# Antibody recognition of a carboxypeptidase regulatory-like domain

A surface that mixes carboxylates with exposed nonpolar groups poses a double problem. A binder must replace the water around the charges with polar partners while also covering the hydrophobic atoms beside them. An antibody Fv faced such a site, built from strands and loops, on a carboxypeptidase regulatory-like domain-containing protein from Photobacterium.

Target sequence: MLKLTGTMIAATVLLSSPVMADLNLDVTPQNEGAWVKVSENGAPASNVTITTNVPGTGSFTTDEHGRAYVTIASNRSGSVKFRAMDVEGNLAYKSALISKDK

Starting antibody: VH: EVQLLESGGGLVQPGGSLRLSCAASGFTYEAVRMGWVRQAPGKGLEWVSSIFSVDNIKYYADSVKGRFTISRDNSKNTLYLQMNSLRAEDTAVYYCAKKLGRDRGGRFEYWGQGTLVTVSS VL: DIQMTQSPSSLSASVGDRVTITCRASQYISSKLNWYQQKPGKAPKLLIYSHKFLQSGVPSRFSGSGSGTDFTLTISSLQPEDFATYYCQQTYTYPLTFGQGTKVEIK

All structures and binding outcomes described here were predicted by computation, not measured. Residues are numbered sequentially along each chain, without an antibody numbering scheme. Each mutant was made from, and compared with, the parent, meaning the best design up to that point.

## The light-chain loops and their surroundings

Heavy-chain D103Q with light-chain T93S left predicted binding unchanged, and the parent was kept. Neither side chain at position 103 of CDR-H3 engaged the target steadily, while serine in CDR-L3 only grazed target Asn47 and Val87, as threonine had. A salt bridge from heavy-chain Arg107 to target Glu88 disappeared without evident cost.

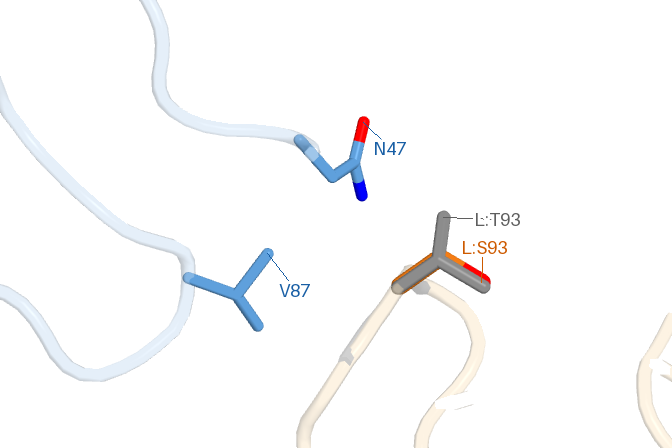
Light-chain T93S near target Asn47 and Val87, with the old side chain in gray, the new one in orange and target residues in blue. These views use one predicted model apiece and draw its polar contacts as dashes; some don't hold up in repeat predictions, and the text doesn't count them.

The mutant carrying light-chain Y49V and Y92N was a poorer predicted binder. Framework position 49 traded faint contact with target Val19 and Met20 for faint contact with Glu88. In CDR-L3, Tyr92 had hydrogen-bonded to target Ser46 and lain against Ser46 and Asn47, whereas asparagine kept only a backbone hydrogen bond to Asn47. Losing the ring was a plausible cause, although the salt bridge from heavy-chain Arg107 to target Glu88 also broke.

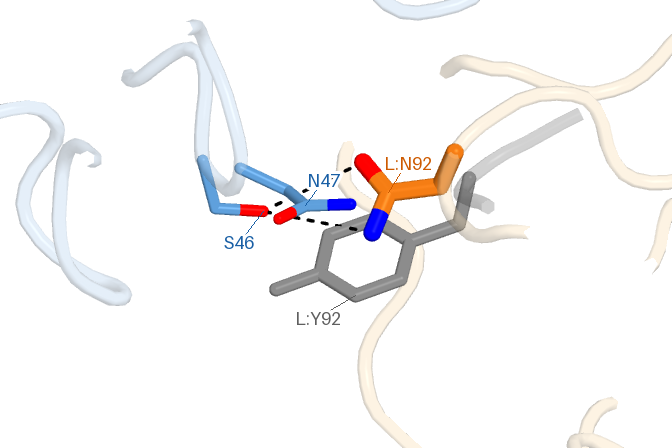
Light-chain Y92N beside target Ser46 and Asn47.

With light-chain L54Y and S56D, the modelled interaction was about as strong as before, and neither change was adopted. Both CDR-L2 positions gave up marginal contact with target Pro18. The antibody shifted, and light-chain Tyr92 stopped packing against target Ser46, with no clear net penalty.

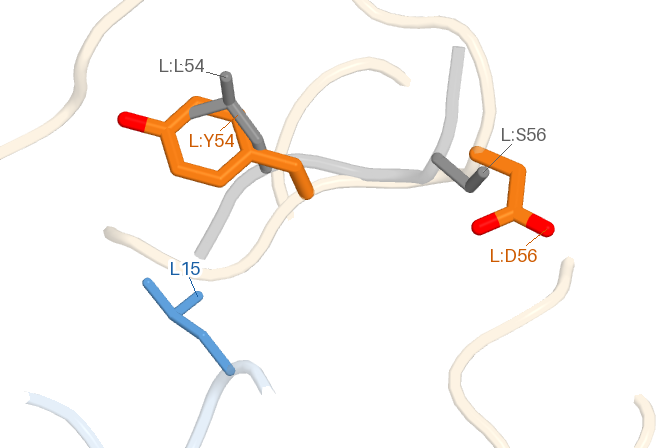
Light-chain S56D and L54Y near target Leu15, with the parent superimposed on the new pose.

Heavy-chain F108I and light-chain L96F together were predicted to impair binding. The new CDR-L3 phenylalanine pressed against target Val87, which leucine had scarcely reached. Target Glu88 gained a hydrogen bond to its backbone from heavy-chain Arg33 and a salt bridge with light-chain Lys32. These gains did not explain the result. Heavy-chain position 108 had no stable target contact in either form, so the cost may have lain within the antibody.

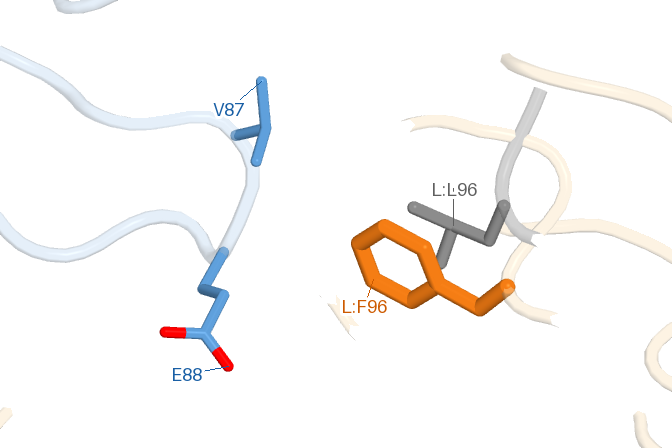
Light-chain L96F beside target Val87 and Glu88.

Light-chain F53S with T93S made no appreciable difference to predicted binding, so the starting design remained the parent. Serine in CDR-L2 lost the contact that Phe53 had made with target Asn41, suggesting that it contributed little. Light-chain position 93 again only brushed target Asn47 and Val87.

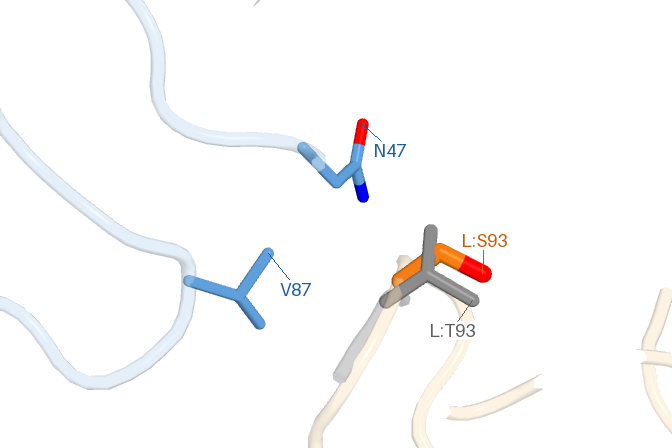
Light-chain T93S with target Asn47 and Val87.

## CDR-H3 and the charged contacts

Heavy-chain R107K with light-chain Y49V gave a better predicted binder, which became the parent. Arg107 in CDR-H3 had formed salt bridges with target Glu40 and Glu88, yet lysine found no steady partner in this model. The light-chain valine settled against target Met20, which tyrosine had only skimmed. That nonpolar contact may have helped, but the changes were not separated. Because Y49V had also accompanied Y92N, the result pointed toward Y92N as the source of that earlier loss.

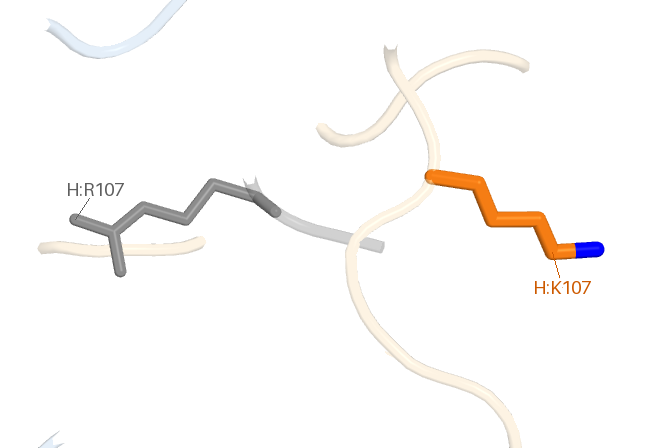
Heavy-chain R107K, with the previous parent superimposed on the new pose and no target residue near enough to draw.

Predicted binding was reduced by heavy-chain R102P and D103Q. Arg102 in CDR-H3 had rested against target Asn90, and proline lost that contact. The neighbouring glutamine only grazed target Met20, while light-chain Phe53 lost the packing it had acquired there. Since D103Q had appeared in a neutral mutant, proline was the likelier cause, perhaps also because it restricts the loop backbone.

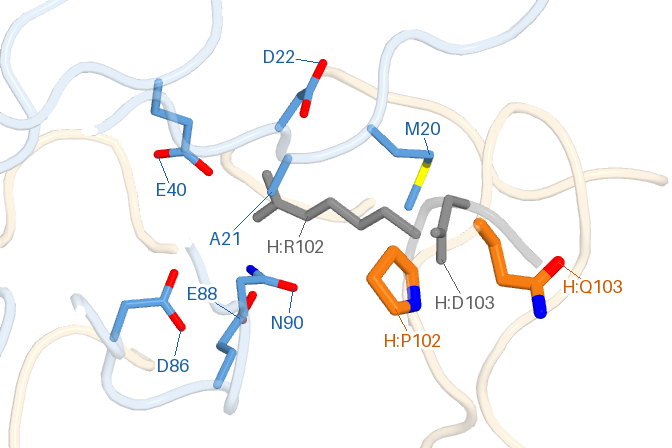
Heavy-chain R102P and D103Q near target residues including Met20, Glu40, Glu88 and Asn90.

Light-chain K32N and Y94I made the modelled interaction weaker. Lys32 in CDR-L1 had paired with target Glu40 and Asp86, and the shorter, neutral asparagine engaged neither. Isoleucine in CDR-L3 still covered target Val87 but lacked the hydroxyl with which Tyr94 had bonded to its backbone. Either polar loss could have contributed.

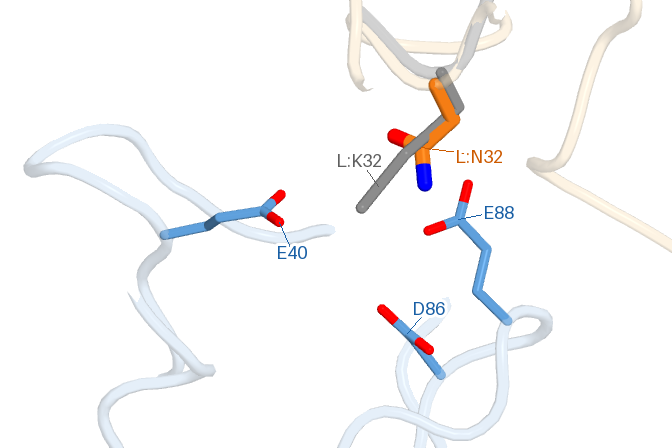
Light-chain K32N facing target Glu40, Asp86 and Glu88.

Combining heavy-chain R102G with light-chain Y92E greatly reduced predicted binding. Glycine removed the packing against target Asn90. Glutamate preserved the hydrogen bonds to target Ser46 and Asn47 but not the close fit of the ring, suggesting that those bonds alone were insufficient. It also brought negative charge toward an acidic site. As the pose shifted, light-chain Lys32 lost its salt bridge with target Asp86, and light-chain Phe53 its packing against target Met20.

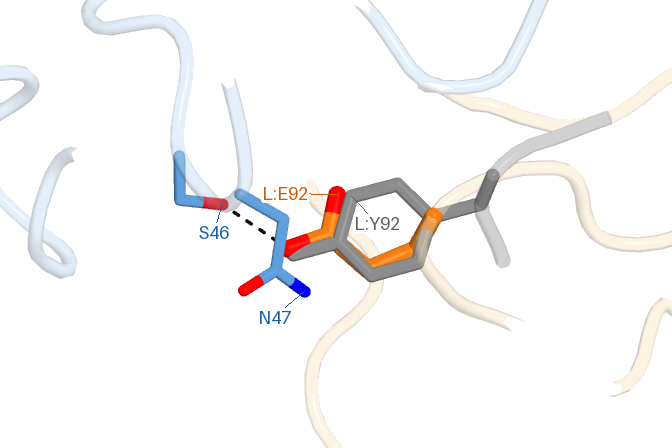
Light-chain Y92E beside target Ser46 and Asn47.

## Around target Val87 and Glu88

Heavy-chain F52S with light-chain T93W produced a far poorer predicted binder. In the parent, Phe52 of CDR-H2 lay across target Met85, Val87, Glu88 and Gly89. The mutant could not be placed reliably on the target, so its contacts were unknown. Serine would remove a broad packing surface, and tryptophan might crowd a position where threonine had only lightly touched the target.

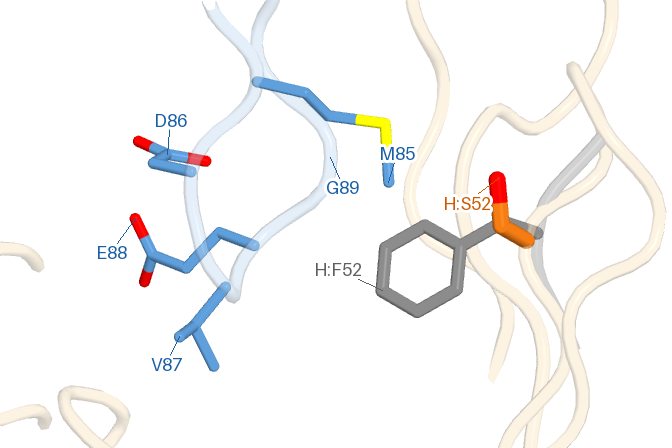
Heavy-chain F52S near target Met85 through Gly89, with the mutant superimposed on the parent's pose.

The modelled interaction became much weaker with light-chain N34V and T91N. Valine in CDR-L1 lost a slight contact with target Glu88, while asparagine in CDR-L3 retained both packing and a hydrogen bond there. The antibody moved, so that heavy-chain Arg33 gained contacts with target Gly89 and Asn90, and heavy-chain Ile57 with target Met85. However, heavy-chain Phe52 slipped off target Val87, and light-chain Phe53 off target Met20. Altering the polar surroundings of the glutamate may have disturbed the wider fit.

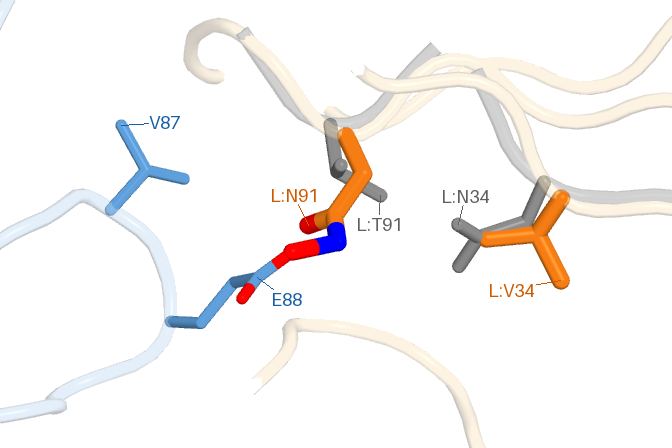
Light-chain T91N and N34V beside target Val87 and Glu88.

Heavy-chain F52N and light-chain T91Y were predicted to impair binding severely. No dependable pose emerged, leaving only the parent's contacts as a guide. Asparagine probably could not replace the ring lying over target Met85 and the adjoining loop, and tyrosine may have been too large for the place where threonine met target Glu88.

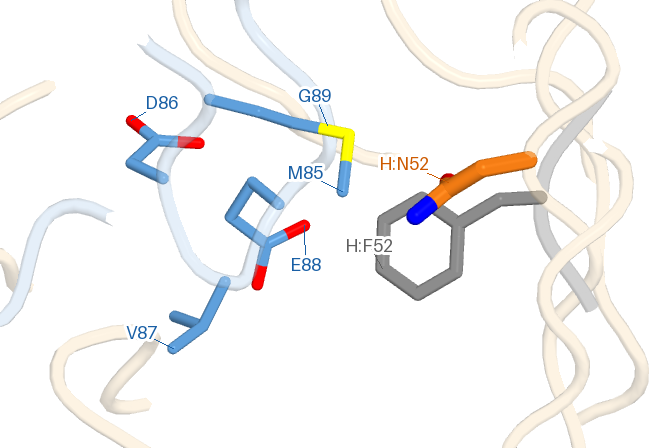
Heavy-chain F52N with target Met85 through Gly89.

Predicted binding was essentially unchanged by heavy-chain I57L with light-chain T93S, and the parent stayed. Leucine in CDR-H2 remained at the fringe of target Met85, as serine did at target Asn47 and Val87. New packing of heavy-chain Arg102 against target Glu40, and of heavy-chain Phe108 against target Met20, brought no evident benefit.

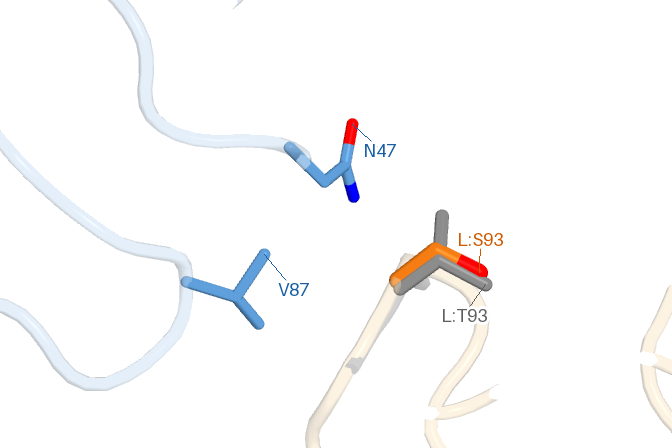
Light-chain T93S next to target Asn47 and Val87.

## The heavy-chain loops and CDR-L3

The mutant with heavy-chain R102Y and light-chain Y92N was a much poorer predicted binder. The new tyrosine lay against target Ala21, Asp22, Glu40 and Asn90 and hydrogen-bonded to the latter two, whereas arginine had packed only against Asn90. In the shifted pose, light-chain Ser30 and Lys32 also gained contacts. Yet light-chain Asn92 kept only its backbone bond to target Asn47, and light-chain Val49 came away from target Met20. The added contacts apparently did not compensate.

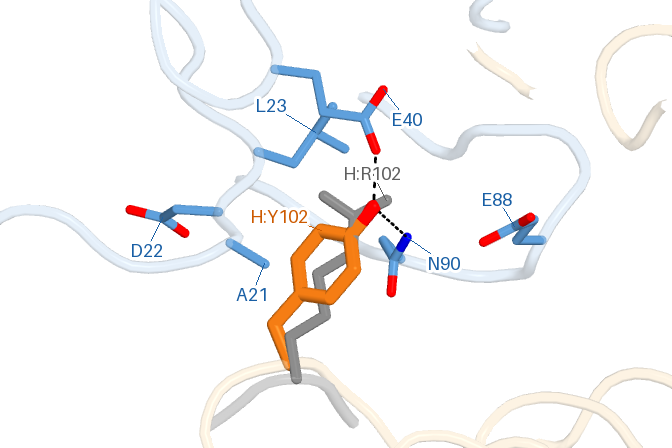
Heavy-chain R102Y near target Ala21, Asp22, Glu40 and Asn90, with the parent superimposed on the new pose.

Heavy-chain F52Y and G101V improved predicted binding, and both were carried forward. Tyrosine preserved packing against target Met85, Val87 and Gly89, though not Glu88, and added a hydrogen bond to the Val87 backbone. As the pose adjusted, heavy-chain Arg33 bonded to that backbone too and formed a salt bridge with target Glu88, whose backbone gained a bond from heavy-chain Lys99. Light-chain Val49 lost its packing against target Met20, and light-chain Tyr94 its bond to target Val87. A ring bearing a hydroxyl plausibly suited this exposed loop, but the CDR-H3 valine, which like glycine made no steady contact, may have helped indirectly.

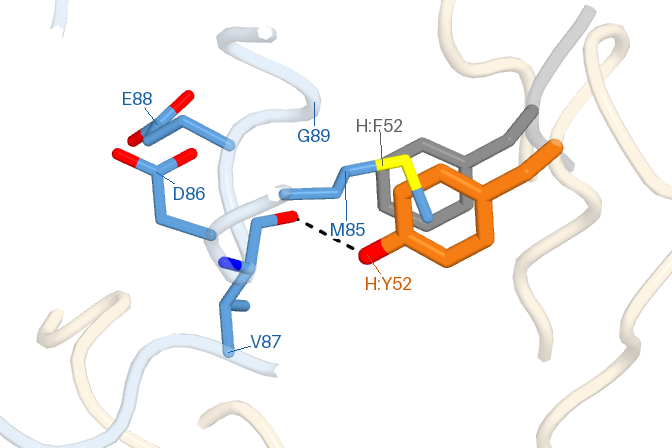
Heavy-chain F52Y beside target Met85 through Gly89.

Light-chain L54N with Y92T sharply reduced predicted binding relative to this new parent. Position 54 had no lasting target contact before or after. Threonine at position 92 kept the backbone bond to target Asn47 but lost the bond to Ser46 and the packing against both, and the pose moved. Its short side chain apparently could not match the reach of tyrosine.

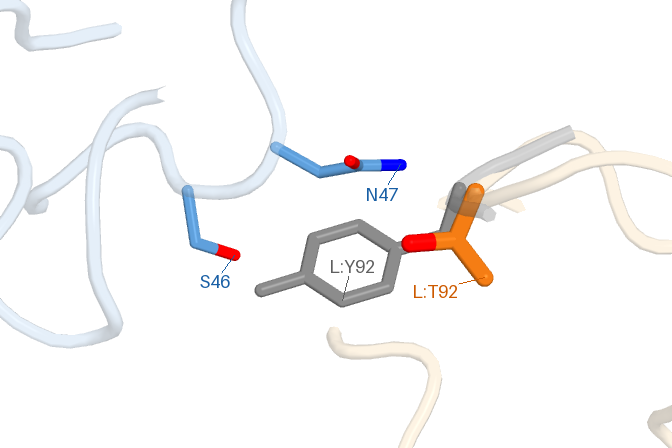
Light-chain Y92T near target Ser46 and Asn47.

With light-chain Y92D and Y94L, the modelled interaction got far weaker. Leucine still covered target Val87, while aspartate hydrogen-bonded to target Asn47 but lost the ring's packing and the Ser46 bond. The shifted pose brought new contacts for light-chain Lys32, Phe53 and Thr93. However, Lys32 lost its salt bridges with target Glu40 and Asp86, and heavy-chain Arg33 its bond to target Val87. The added carboxylate may have upset the local charge pairing.

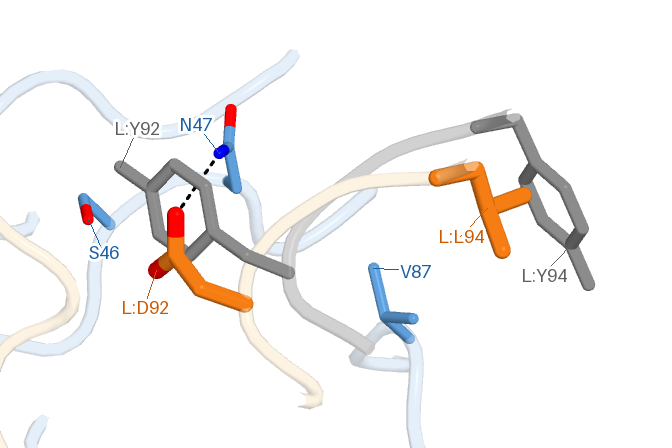
Light-chain Y92D and Y94L with target Ser46, Asn47 and Val87.

## The interface as a whole

The best design combined heavy-chain F52Y, G101V and R107K with light-chain Y49V. It was a better predicted binder than the starting antibody, and its interface was modelled with confidence.

Final antibody: VH: EVQLLESGGGLVQPGGSLRLSCAASGFTYEAVRMGWVRQAPGKGLEWVSSIYSVDNIKYYADSVKGRFTISRDNSKNTLYLQMNSLRAEDTAVYYCAKKLVRDRGGKFEYWGQGTLVTVSS VL: DIQMTQSPSSLSASVGDRVTITCRASQYISSKLNWYQQKPGKAPKLLIVSHKFLQSGVPSRFSGSGSGTDFTLTISSLQPEDFATYYCQQTYTYPLTFGQGTKVEIK

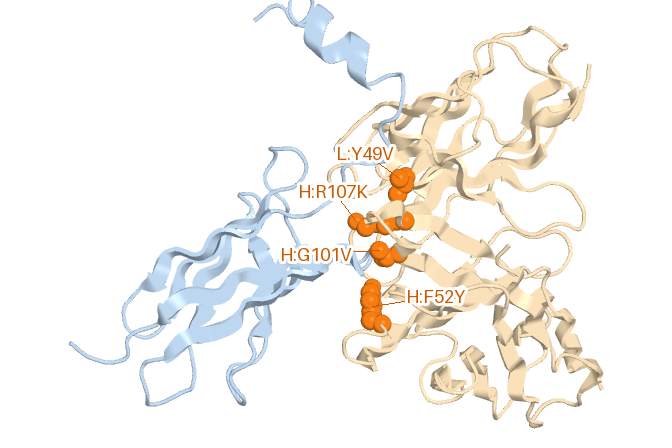
The whole final complex, with the target in pale blue, the antibody in pale orange and side chains that differ from the start as orange spheres.

The predictions favored aromatic side chains at two sites: heavy-chain Tyr52 over target Met85, Val87 and Gly89, and light-chain Tyr92 against target Ser46 and Asn47. Each combined packing with hydrogen bonding. Every mutant lacking a ring at either position was a poorer predicted binder, although each also carried a second change. Heavy-chain Val54 and light-chain Tyr94 added nonpolar cover for target Met85 and Val87, respectively.

The favored design also met the target's carboxylates with cations and small hydrogen-bond donors. Light-chain Lys32 paired with target Glu40 and Asp86. Target Glu88 formed salt bridges with heavy-chain Arg33 and Lys99 and hydrogen bonds with light-chain Asn34 and Thr91. In the final model, heavy-chain Lys107 reached target Asp22 and Asn90, while heavy-chain Asp55 paired with target Arg83.

Peripheral changes at light-chain positions 53, 54 and 56 were tolerated, as were light-chain T93S and heavy-chain I57L. On the evidence of paired changes, the predictions argued against small polar residues at heavy-chain 52, short or acidic ones at light-chain 92, removing the charge of light-chain Lys32, replacing heavy-chain Arg102 and rebuilding the light-chain contacts with target Glu88. Above all, they favored keeping the aromatic packing and charge pairs intact over adding contacts elsewhere.